# Side-chain swaps in a minibinder against a CBS domain-containing protein

The starting design was an 82-residue, three-helix minibinder set against a CBS domain-containing protein from Lachnospiraceae.

Target sequence: MNILFFMTPKCDVAYVEEEDSLRNTLEKMEYHRYSSIPVLTKDGKFAGTLTEGDLLWEIKNQLKLDLREAEKIMVKDIPMCKHYEAVDINSSMESLVHRAVTQNFVPVVDDLGHFIGMVKRREIMNYLYRHADFQNFGHSDIMAFPVEDSSLTG

Starting design: PTEAERKKAKMLKLLLMLVDAYMEEQIKKKIDALERKKGGKLTEEEFKEVMDEGAELKDKLVQAVYQNINSPGYAEFGAPPQ

Predicted complex (target, then binder):
């Protein structure tokens, strides 16, 4: 169960649901400083990921978008350019790392496709750094360099 | 090579690719954040500082990958402590 060691659980992840509005999604991503956000069904199954690019294109396509228009557009109706692949808790660490190469986070699902959490690249990097022996290195510079954001950005 | 050696070599390659992807993303985020805070583009000197810091941290992460992969008793990446 190595994946559970790296996983951020669902209760600590901000997400949107398929019937949430574009406006709600914009506000949530702004509040959390997310570059991408998981999308779930109302039953809690993983349904996809929205990126800032997806939202930008939707806003551009609405030439005179205002608050009323953003309230009418549902998440499920926004085209998703990138397909994020999930893993389950029984997946190998090789599968997890392979997904993380192309995805800034890796969704984790159960046997029925329910979203149970995600693994960020940063958690894998932290594991590597904490287990390394750097002579004459005090504190980790890796923790100081990245621009910290909420749990969804890596 | 044995199957264990093949899996180890594949994991090494994947982790190095992951370090590259992570550092590329973090450098871009750092530049974007600094430019937003400053209200303009970084000078060549400021950009070089970010790239130099990023390269140093990337080198440390690469070292961490090799140390982990080559640790005594290595069986698989991310295994619970013995």

Binder helix 1 lay across the target helices bearing E94 to V101 and R121 to M125. Helix 2 met target L128 and the stretch running out to F145, while helix 3 placed F77 beside target M93 and Y127. All structures and outcomes here were computed, and none was tested experimentally. Each variant was compared with the template, meaning the best design up to that point.

1. Y22->F came out ahead in the prediction and became the template. The ring kept its contacts with target R121, R122 and M125 and added I142. Losing the hydroxyl probably suited a surface formed by methionine and the nonpolar stems of the arginines.

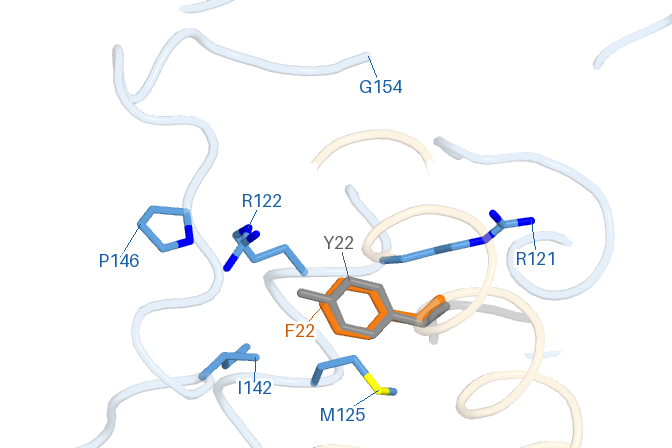
Y22->F near target R121, R122, M125 and I142, with the old side chain gray, the new one orange and target residues blue. In every panel, a dashed line is a polar contact in that particular model; some don't hold up in repeat predictions, and the text doesn't count them.

2. F22->E was a predicted loss. Glutamate formed a salt bridge with target R121 and still touched R122 and M125, but no longer reached I142. The charge pairing apparently could not replace the ring's broad nonpolar face.

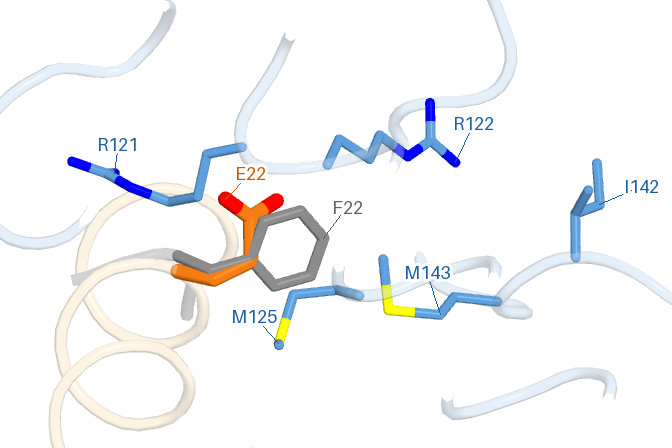
F22->E with target R121, R122, M125 and I142.

3. F77->M ranked about level with the template and was not kept. Methionine retained target M93, Y127 and L128 while giving up V97 and I124, which suggested that this site did not strictly need a ring.

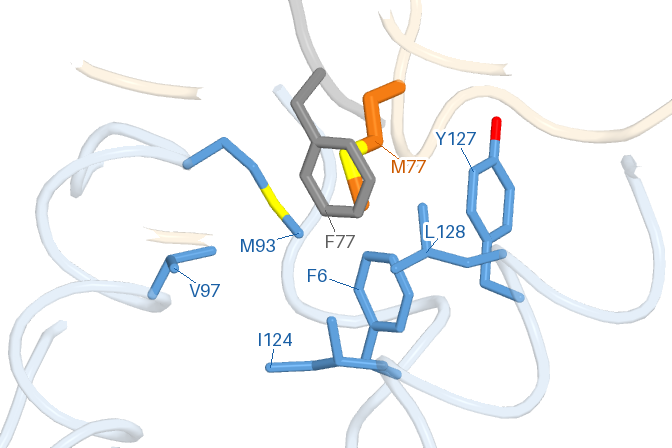
F77->M among target M93, V97, I124, Y127 and L128.

4. F22->K, K37->I, Q67->K and F77->M together fell far behind in the prediction. K22 touched only target R121, K67 lost a hydrogen bond to the backbone of target D133, and position 37 stayed off the interface. Since M77 alone had been neutral, a positive charge beside the target arginines was a plausible cause, though it was not isolated.

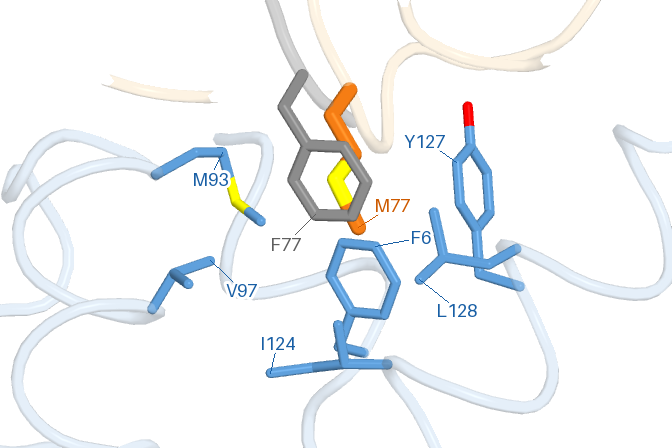
F77->M with target F6, M93, Y127 and L128.

5. F22->I produced a large predicted loss. Isoleucine stayed against target R121 and M125 but lost R122 and I142. Hydrophobicity alone was evidently insufficient, perhaps because a short, branched side chain could not span the surface as a flat ring did.

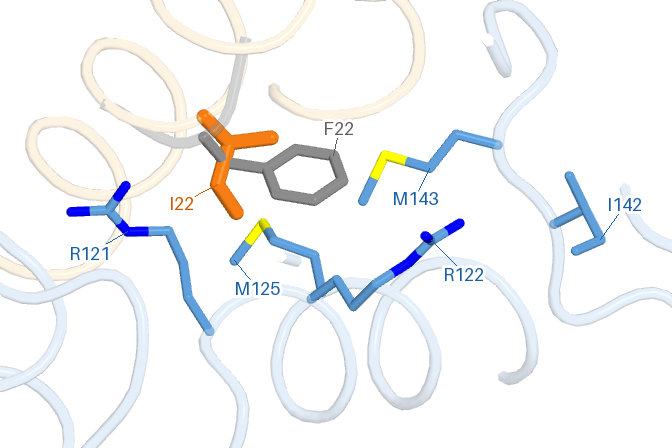
F22->I beside target R121, R122, M125 and I142.

6. With L15->A, the design was expected to be a weaker binder. Leucine had rested on target V97, which alanine only grazed, so the swap probably left a gap in the nonpolar packing.

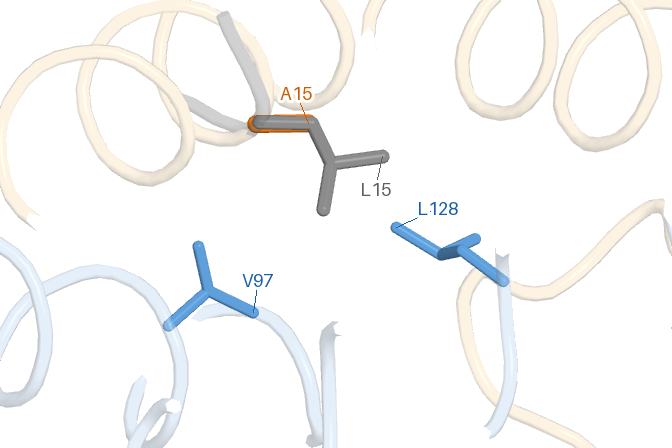
L15->A with target V97 and L128.

7. F22->D ranked lower. Aspartate made a salt bridge with target R122 and kept R121 and M125, but lost I142. Both acids cost less than isoleucine here, possibly because pairing with an arginine partly offset removal of the ring.

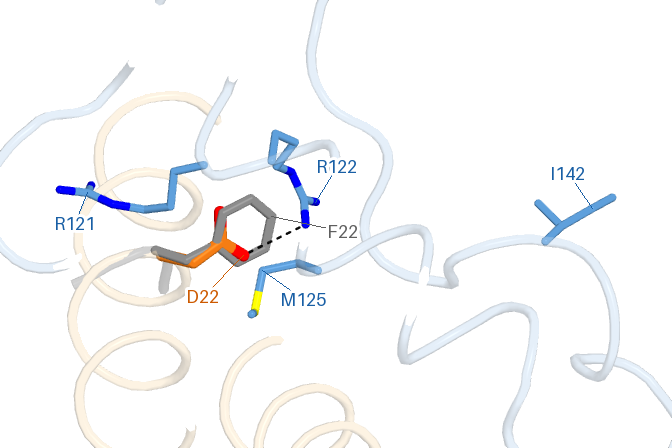
F22->D near target R121, R122, M125 and I142.

8. E53->F came out behind in the prediction. The new ring lay against target F145, as glutamate had, while binder I27 lost its contact with that residue. The added bulk may have displaced existing packing without extending it.

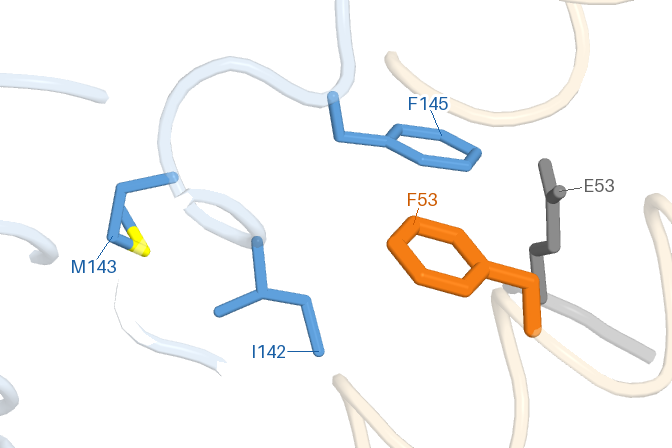
E53->F with target I142, M143 and F145.

9. Combining K10->R, E25->R, V50->I and E53->Q gave a predicted loss. R10 preserved the salt bridge to target E94, and positions 50 and 53 met target F145 much as before. The clearest change was at position 25, where a salt bridge to target R121 gave way to a like charge. That reversal may have outweighed a new salt bridge between binder K29 and target D149, but it was not tried alone.

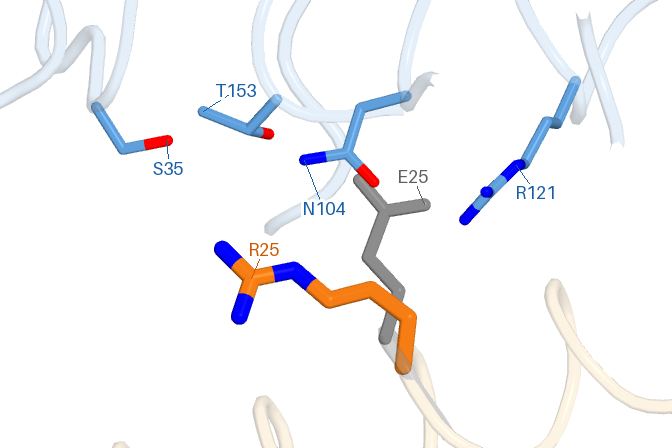
E25->R near target S35, N104, R121 and T153.

10. A33->E, E44->K, G54->A and G78->A ranked higher as a set, and all joined F22 in the new template. A54 settled against target F145, which glycine had only brushed. E33 grazed target P146, and K44 and A78 had no stable target partner. Elsewhere, binder N68 and E76 gained hydrogen bonds to the backbones of target L128 and M1, respectively, although some nonpolar contacts were lost. Replacing glycines with alanine may have steadied the helices as well as improving the fit, but no single swap could be credited.

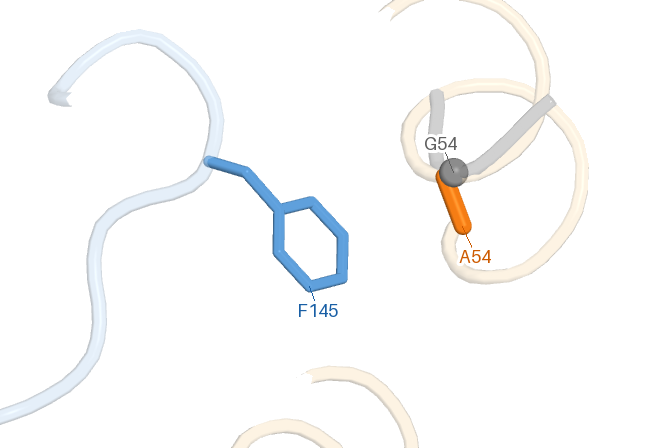
G54->A beside target F145.

11. The variant with L18->M, A21->V, K30->D and F77->L was expected to bind more weakly. M18 lost target V97 and V101, D30 left target F145, and L77 traded target M93 and Y127 for M1. V21 gained a firmer contact with target R121, which apparently did not make up for the thinner packing elsewhere.

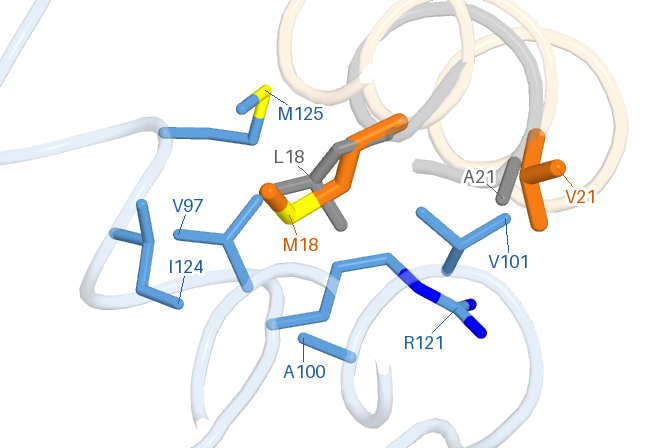
L18->M and A21->V with target V97, A100, V101, R121, I124 and M125.

12. V19->L, F22->V, K29->H and A64->F ranked far lower. V22 lost target M125, L19 only skimmed it, and H29 gave up a hydrogen bond to target T153. F64 spread from target L128 onto Y129, A132, F134 and F137 without rescuing the design. The result echoed that of isoleucine, also branched, at position 22, although the other swaps may have contributed.

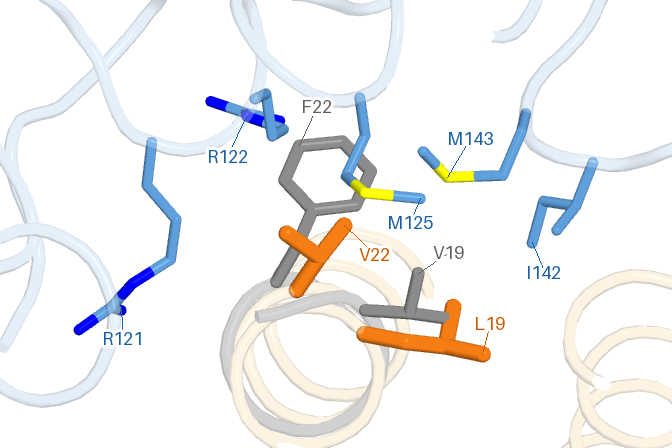
F22->V and V19->L near target R121, R122 and M125.

13. L15->M left the prediction essentially unchanged, and leucine was retained. Methionine touched target L128 in place of V97. Taken with the alanine result, this suggested that the position needed nonpolar bulk more than one exact shape.

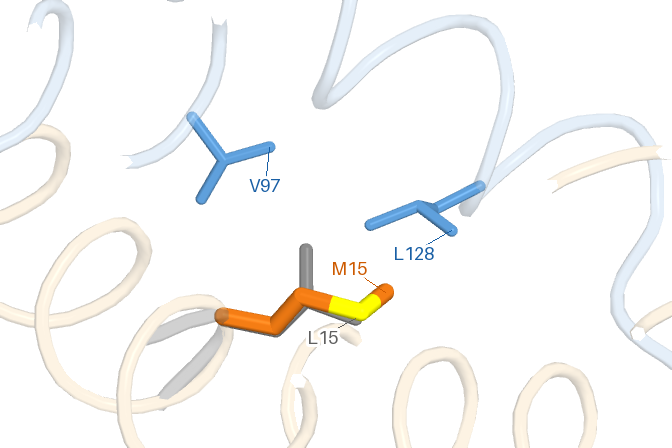
L15->M with target V97 and L128.

14. A predicted loss followed from E33->L, A54->G, N68->F and E76->D. L33 reached target V147, and D76 kept the backbone hydrogen bond to target M1. Restoring glycine loosened the contact with target F145, while F68 gained target Y127 and H131 but lost the hydrogen bond to the L128 backbone. Either loss could have mattered, and their effects were not separated.

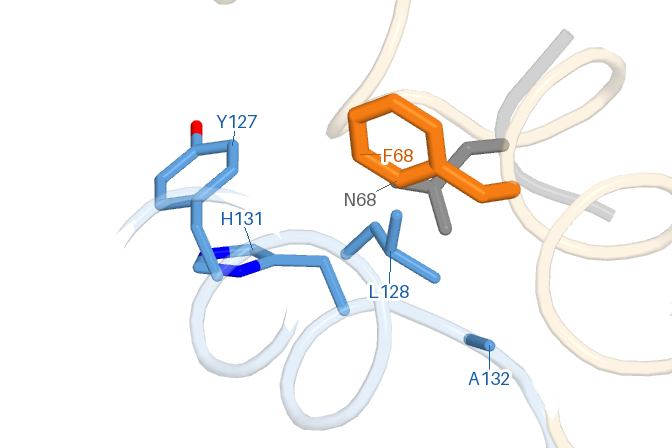
N68->F among target Y127, L128, H131 and A132.

15. K10->Y, L14->K, L18->N and L57->M came out far behind in the prediction. The binder could not be placed reliably, so its new contacts were unknown. In the template, K10 had paired with target E94, L14 and L57 had met target H98 and F145, respectively, and L18 had sat among target V97, A100, V101, I124 and M125. Polar asparagine would probably suit that hydrophobic patch poorly, but any of the swaps could have contributed.

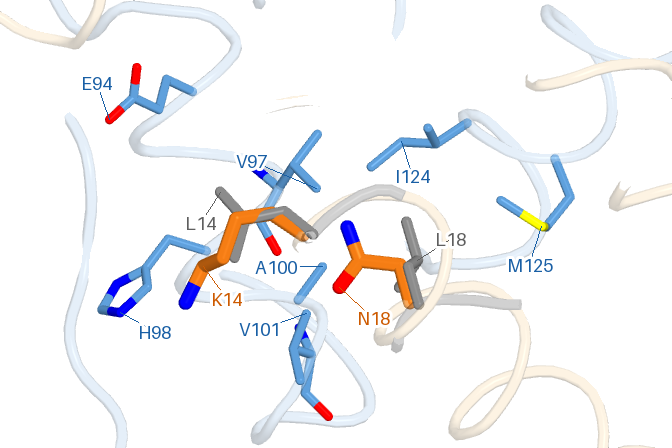
L18->N and L14->K, overlaid on the template's pose, with target V97, H98, A100, V101, I124 and M125.

16. E53->T brought neither a predicted gain nor a loss and was not carried forward. Threonine made no lasting contact where glutamate had touched target F145, so that contact appeared dispensable in this template.

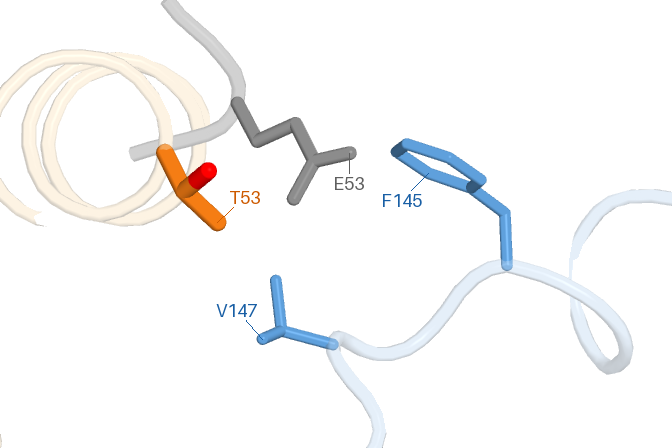
E53->T near target F145 and V147.

The best design overall was variant 10, carrying Y22->F, A33->E, E44->K, G54->A and G78->A. It ranked far higher than the starting design, and its interface was predicted with confidence.

Final design: PTEAERKKAKMLKLLLMLVDAFMEEQIKKKIDELERKKGGKLTKEEFKEVMDEAAELKDKLVQAVYQNINSPGYAEFAAPPQ

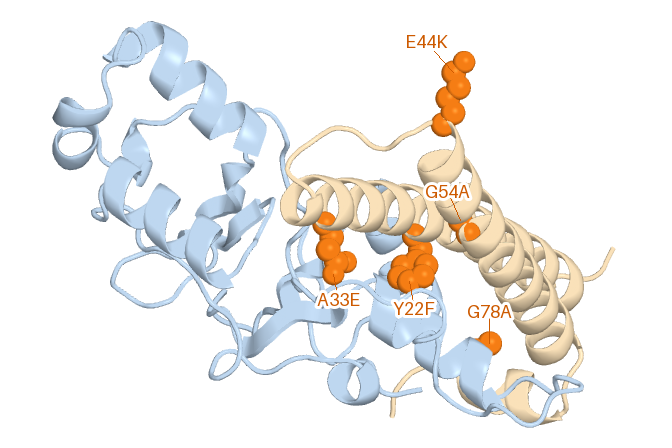
The final complex, with the target pale blue, the binder pale orange and side chains that differ from the start as orange spheres.

The predictions favored a binder with a well-fitted nonpolar face on helix 1. The clearest preference was for phenylalanine at position 22, lying across target R121, R122 and M125, followed by leucine or methionine at position 15. Evidence from combined swaps was less direct. It supported L18 in the hydrophobic patch around target V101, acidic E25 opposite target R121, A54 against target F145, and N68 as a hydrogen-bond donor to the backbone of target L128. Position 77 tolerated methionine, and position 53 tolerated threonine. The predictions argued against acidic or branched residues at position 22, alanine at 15 and phenylalanine at 53. More tentatively, they also disfavored glycine at 54, a polar residue at 18 and positive charges facing the target's arginines.